Biochemist: The target is a cytochrome c domain-containing protein: MGGSLLRAAQTTTSTTTSDQTTWSGVYTEAQAKRGEALYADKCSSCHAPDLTGLDQAPALAGNDFNTNWNDLSLNDLFERIHISMPGDKPGTLSRQEVADLVAFILQRGNFPAGQAELSTQAEALKGIKFVAKKP

The starting binder is a nanobody: QVQLVESGGGLVQAGGSLRLSCAASGSNIRPNDVGWYRQAPGKQRELVAAITFFSNTKYADSVKGRFTISRDNAKNTVYLQMNSLKPGDTAVYYCNLLRFTDGRIEDYWGQGTQVTVSS

Predicted starting complex, target first:
Amino acid sequence: MGGSLLRAAQTTTSTTTSDQTTWSGVYTEAQAKRGEALYADKCSSCHAPDLTGLDQAPALAGNDFNTNWNDLSLNDLFERIHISMPGDKPGTLSRQEVADLVAFILQRGNFPAGQAELSTQAEALKGIKFVAKKP
Amino acid sequence: QVQLVESGGGLVQAGGSLRLSCAASGSNIRPNDVGWYRQAPGKQRELVAAITFFSNTKYADSVKGRFTISRDNAKNTVYLQMNSLKPGDTAVYYCNLLRFTDGRIEDYWGQGTQVTVSS
Repeated sequence: MGGSLLRAAQTTTSTTTSDQTTWSGVYTEAQAKRGEALYADKCSSCHAPDLTGLDQAPALAGNDFNTNWNDLSLNDLFERIHISMPGDKPGTLSRQEVADLVAFILQRGNFPAGQAELSTQAEALKGIKFVAKKP
Repeated sequence: QVQLVESGGGLVQAGGSLRLSCAASGSNIRPNDVGWYRQAPGKQRELVAAITFFSNTKYADSVKGRFTISRDNAKNTVYLQMNSLKPGDTAVYYCNLLRFTDGRIEDYWGQGTQVTVSS
């Protein structure tokens, strides 16, 4: 007697913390192209044109970058940039500009593009886990 | 909720060493910056040492070469190694976390741990 309720359950896969990862194709190539222009204009003098970092400005690509952000959400990365960058004029980038910059950083880190732009909304960004290692 | 718990303070003779620890809970220190401040009686709280998420460090001039800040992200803990202690280092030492969230920076502080350096 009694209906079988569908199990309140996540999918049959893992207990991951998000629906998506940095490997899910979470930005578009067009978005990354906009981010490249913004990066060249506003960021490269401190972080280097090749994202390797300079002086006190950290690298934005490579093993150290990936290790620093692994298992955190893209919202963590987004908020750090949005609140604290550019260093000389913090908080002056719009949320769209930051999203475009993050898309560029992901592209340069060889994470795959997809069909939808990276969101500017914190709740959506919290659902995207930074996963450094390709699954 | 974010909590910071300092430990490792105490009474030590001049020239001695202490290691302070600050264990964080309710927030991950990894995307955030952490530091140590101190306040001596009758003085304003002053920065002693800070370490960013990216491991860049800053020290007050009065402690350079004697104090070392470090972080252990796996234990969610920050440390202050204090060597060659002087009576002028006597103060309450406070751990600080700067959390980057919701478009703002939020300050969190521990309760402090007393360090007393006798002559």

Where do they meet?

Structural biologist: The structures and the effects of every edit are computed, not measured. Numbering runs sequentially along each chain, with no antibody scheme. The site includes target N68, W69, E79, R80 and I83 in helices, and Q56, P58, N70 and L72 in loops. All three binder CDRs reach it.

Biochemist: Binder R104, in CDR3, grazes target I83. What is the net effect of R104I?

Structural biologist: A predicted loss in binding. The mutant has no reliable pose, and so faint an original contact doesn't explain why.

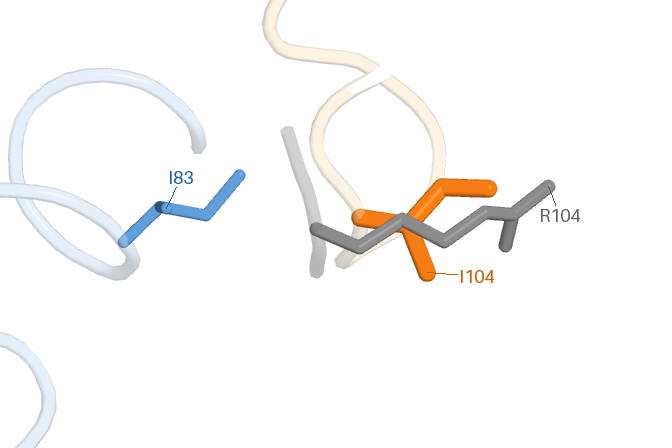
R104I beside target I83, with the old side chain gray, the new one orange and target residues blue. These views use one predicted model apiece and draw its polar contacts as dashes; the description keeps to bonds found in a majority of the models.

Biochemist: In CDR2, F53 rests against target N68 and W69, and F54 against P58 and W69. Will F53L/F54Y engage the target more strongly?

Structural biologist: No, less strongly in the prediction, with the placement uncertain. Leucine may cover W69 less well than a ring does, but neither edit is isolated.

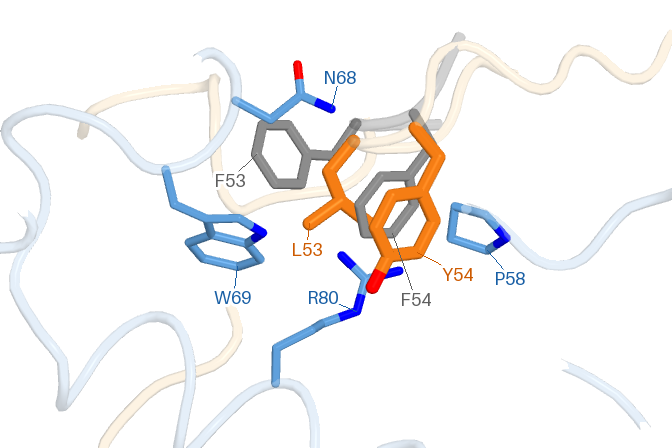
F53L/F54Y with target P58, N68, W69 and R80.

Biochemist: Back at R104, on the edge of target I83, does R104L make a worse binder?

Structural biologist: Yes, it is predicted to bind worse, and its pose is unresolved. Both aliphatic replacements lose, so this peripheral position may prefer a charged or polar side chain.

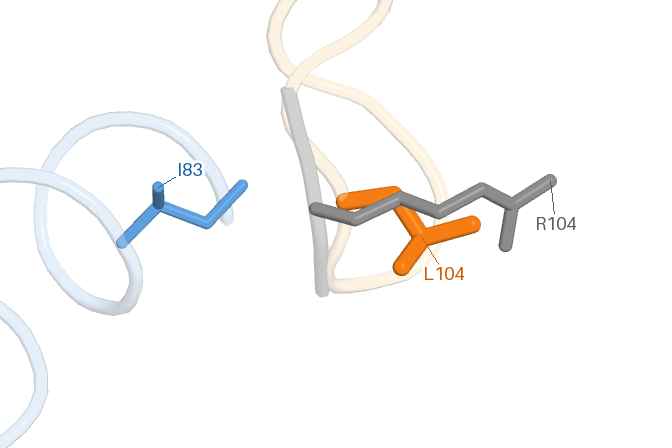
R104L beside target I83.

Biochemist: Binder P31 meets target L72 and hydrogen-bonds through its backbone to R80. Binder N56 hydrogen-bonds to target Q56, and F100 lies against target R80 and I83. Should P31I/N56S/F100Y be avoided?

Structural biologist: Yes, predicted binding drops sharply, and no dependable pose emerges. Contacting residues change in all three CDRs, so the blame can't be assigned.

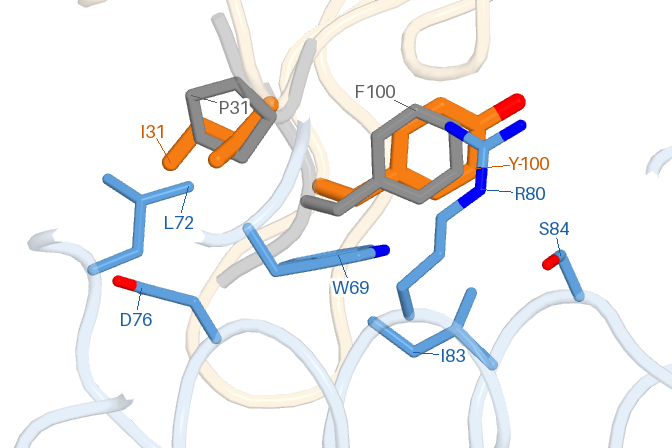
P31I/F100Y with target W69, L72, D76, R80, I83 and S84.

Biochemist: R30, in CDR1, hydrogen-bonds to the target backbone at N68 and N70 and leans on L72. What does R30N do overall?

Structural biologist: It brings a large predicted loss, with no trustworthy placement. Asparagine is probably too short to reach that backbone, and it lacks the positive charge that suits carbonyl oxygens.

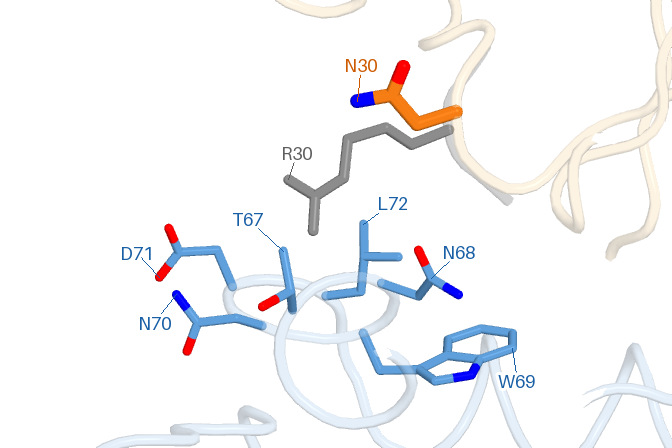
R30N, laid onto the earlier design's pose, with target T67 through L72.

Biochemist: T101, in CDR3, only brushes target I83. Will T101A strengthen engagement?

Structural biologist: Yes, it is predicted to, and this becomes the running best. A101 lightly touches target E79 and I83, which hardly explains the gain. A smaller side chain may let the loop settle more easily.

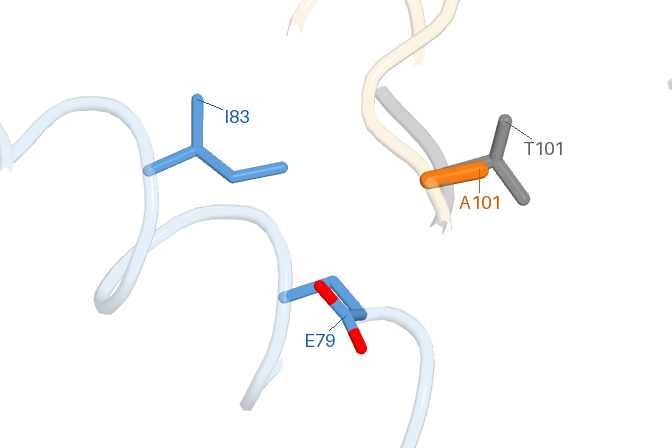
T101A with target E79 and I83.

Biochemist: Binder F53 sits against target N68 and W69, while N56 now just grazes target Q56. Is F53Y/N56K worse than the running best?

Structural biologist: No, it is predicted to bind better, and both edits stay. Y53 keeps those neighbors and adds target R80, while K56 hydrogen-bonds to Q56. Binder P31 gains target W69 and F100 gains target S84, though F54 loses W69. Tyrosine's polar-tipped ring plausibly suits this mixed aromatic and polar patch, but either edit could be responsible.

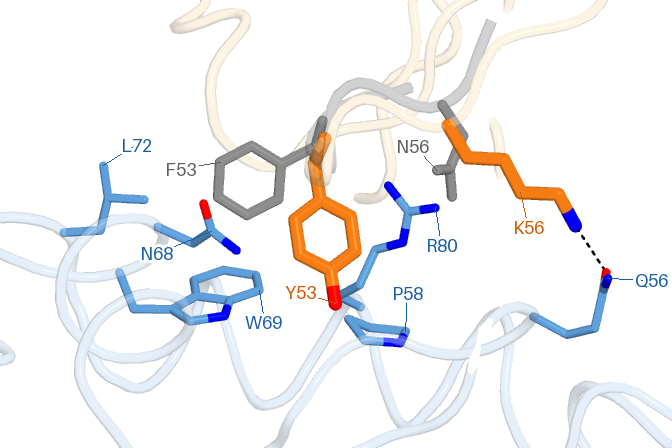
F53Y/N56K with target Q56, P58, N68, W69, L72 and R80.

Biochemist: Binder Y53 now contacts target N68, W69 and R80, F100 covers target R80, I83 and S84, and G103's backbone hydrogen-bonds to target E79. Should Y53W/F100S/G103A be avoided?

Structural biologist: Yes, computed binding falls steeply. W53 adds target P58, but S100 only skims I83, A103 loses E79, and binder R30 loses a hydrogen bond to the backbone of target T67. The weakened CDR3 contacts are a likely cause, though the edits aren't separated.

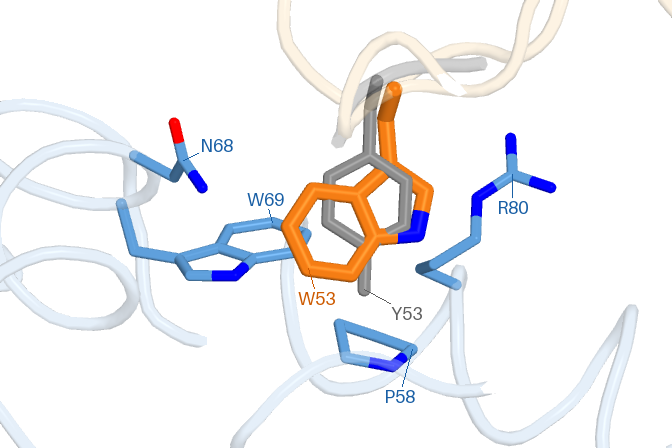
Y53W with target P58, N68, W69 and R80.

Biochemist: Binder N28 brushes target L72. R30 rests on L72 too and bonds to the target backbone at T67, N68 and N70, while F100 covers target R80, I83 and S84. What is the net effect of N28E/R30V/F100W?

Structural biologist: A large loss in predicted binding, with no reliable pose. Valine's side chain can't donate hydrogen bonds and tryptophan may crowd the helix, but each edit's share is unknown.

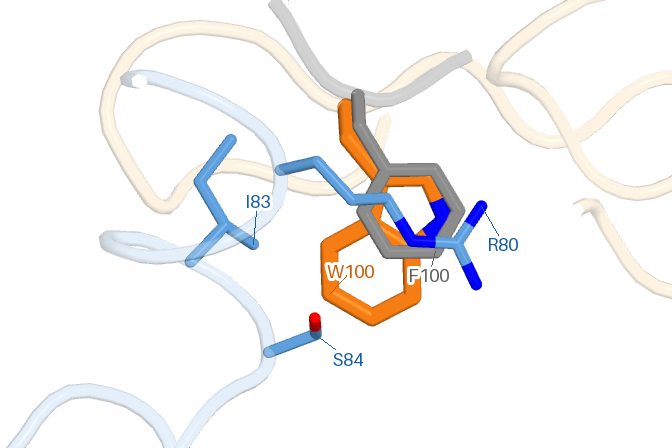
F100W, laid onto the earlier design's pose, with target R80, I83 and S84.

Biochemist: Binder N32 scarcely reaches target R80, and F54 lies on target P58. Will N32D/F54Y engage more strongly?

Structural biologist: No, less strongly in the prediction. D32 has no lasting contact, although Y54 keeps P58 and hydrogen-bonds to the backbone of target Q56. The contacts don't clearly explain the loss; perhaps another acid beside binder D33 unsettles CDR1.

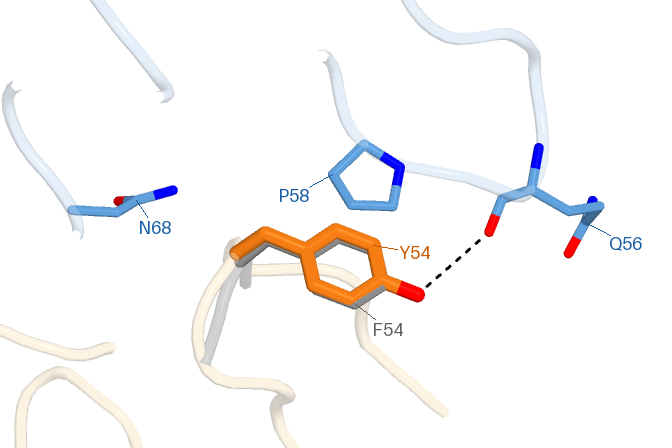
F54Y with target Q56, P58 and N68.

Biochemist: Binder R30 holds the target backbone and L72, and Y53 meets target N68, W69 and R80. Is R30G/Y53F a worse binder?

Structural biologist: Yes, far worse by prediction, and it can't be placed with confidence. Earlier designs accommodate F53, so I suspect mainly the loss of the long, positive side chain at 30.

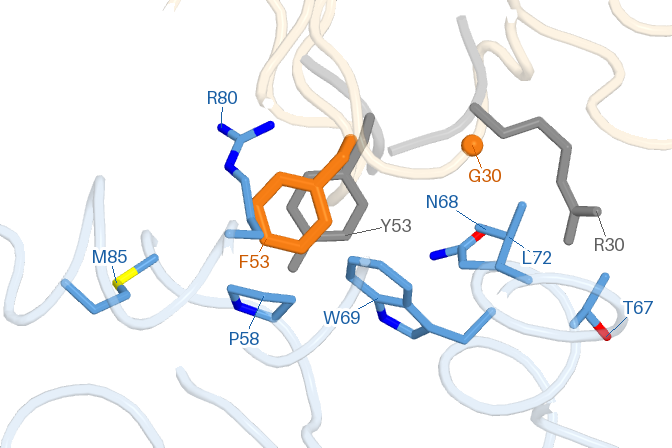
R30G/Y53F with target P58, T67, N68, W69, L72, R80 and M85.

Biochemist: Binder P31 nestles among target W69, L72 and D76 and bonds to R80, while R104 grazes target I83. Should P31M/R104I be avoided?

Structural biologist: Yes, expected binding drops heavily, leaving no credible pose. R104I is already unfavorable alone in the starting design, and flexible methionine may also undo the shape that proline gives CDR1.

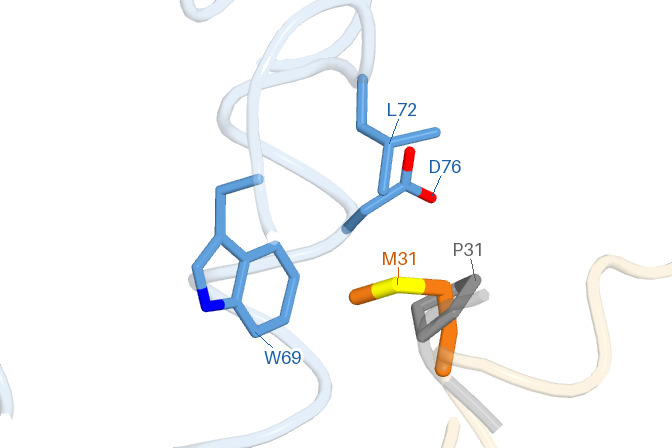
P31M with target W69, L72 and D76.

Biochemist: What is the net effect of P31G alone, which takes that ring away from target W69, L72 and D76?

Structural biologist: A predicted loss. G31 only skims target N68, W69, L72 and R80. Binder N28 moves against L72, and R30 trades its hydrogen bond to N68 for simple packing. Proline probably supplies both a snug surface and rigidity.

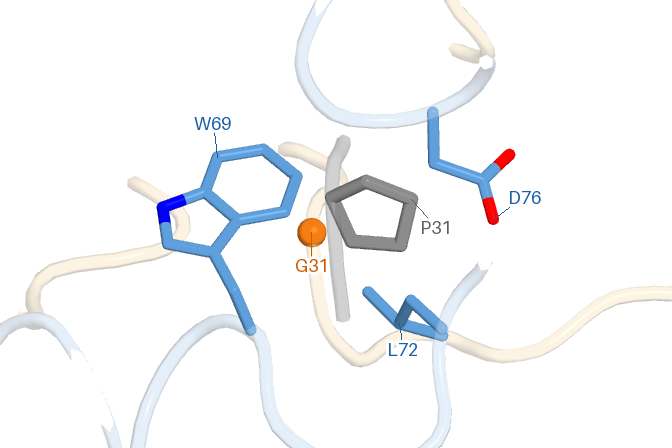
P31G with target W69, L72 and D76.

Biochemist: Binder R30 bonds to the backbone of target T67, N68 and N70 and leans on L72. F54 touches target P58, and binder E106 has no stable contact. Will R30K/F54Y/E106I engage more strongly?

Structural biologist: Yes, predicted binding improves, making this the running best. K30 keeps the bonds to T67 and N70 and lies along N68 and L72. Y54 keeps P58 and adds a bond to the backbone of target Q56, while I106 makes no lasting contact. Lysine seems to preserve the reach and charge that asparagine, valine and glycine lack. No single edit earns the credit, especially as F54Y also appears in two losing mutants.

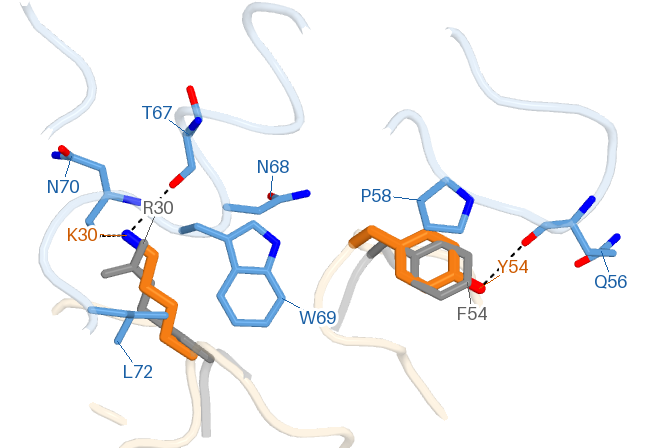
R30K/F54Y with target Q56, P58, T67, N68, W69, N70 and L72.

Biochemist: T52, in CDR2, has no consistent target contact. Is the binder worse after T52M?

Structural biologist: Yes, it is expected to bind worse. M52 makes none either, so contacts offer no explanation. Its bulk might disturb the loop presenting Y53 and Y54.

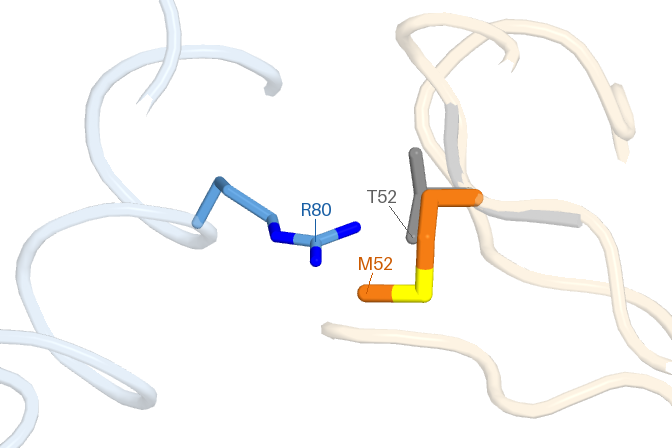
T52M with target R80.

Biochemist: Binder P31 still meets target W69, L72, D76 and R80, R104 brushes target I83, and binder D107 has no settled contact. Should P31G/R104I/D107N be avoided?

Structural biologist: Yes, predicted binding drops. G31 keeps the backbone bond to R80 but loses the ring's packing. I104 still brushes I83, N107 finds no target partner, and binder K56 regains a hydrogen bond to target Q56. The loss fits P31G and R104I each being unfavorable alone.

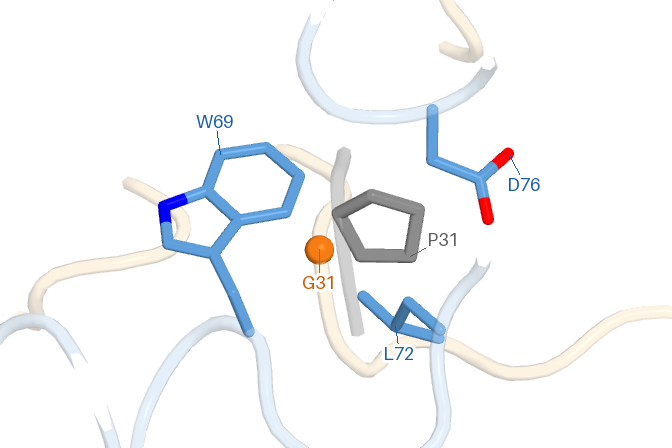
P31G with target W69, L72 and D76.

Biochemist: Which design is best overall?

Structural biologist: The one carrying R30K/F53Y/F54Y/N56K/T101A/E106I. It is predicted to bind far better than the start, with a confidently modelled interface: QVQLVESGGGLVQAGGSLRLSCAASGSNIKPNDVGWYRQAPGKQRELVAAITYYSKTKYADSVKGRFTISRDNAKNTVYLQMNSLKPGDTAVYYCNLLRFADGRIIDYWGQGTQVTVSS

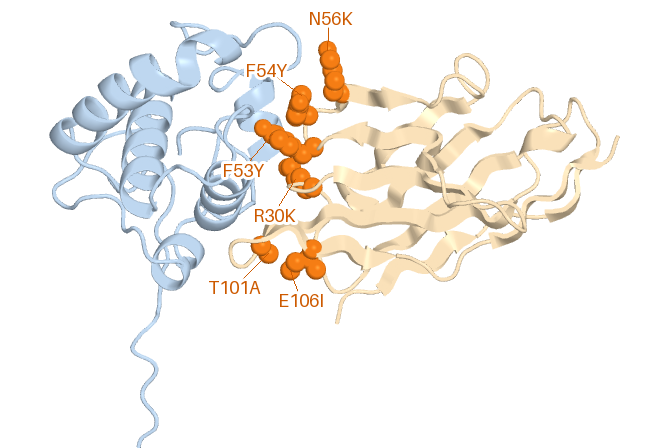
The final complex, with the target pale blue, the binder pale orange and side chains that differ from the start as orange spheres.

Biochemist: So what does this target want from a binder?

Structural biologist: In CDR1, the predictions favor a long, positive side chain at 30 to reach the target backbone around T67 to N70, and proline at 31 against target W69, L72 and D76. Binder D33 forms a salt bridge with target R80, though no mutant tests it.

In CDR2, they favor aromatic rings. The best design has Y53 against target N68, W69 and R80, and Y54 on target P58, bonding to the Q56 backbone.

In CDR3, the favored arrangement puts hydrophobic F100 and I105 over target I83, a small residue at 101, and the backbone of G103 against target E79.

The predictions argue against shortening and neutralizing binder position 30, replacing P31, putting methionine at 52, or making 104 aliphatic. Every mutant replacing F100 also fares much worse, though always alongside other edits.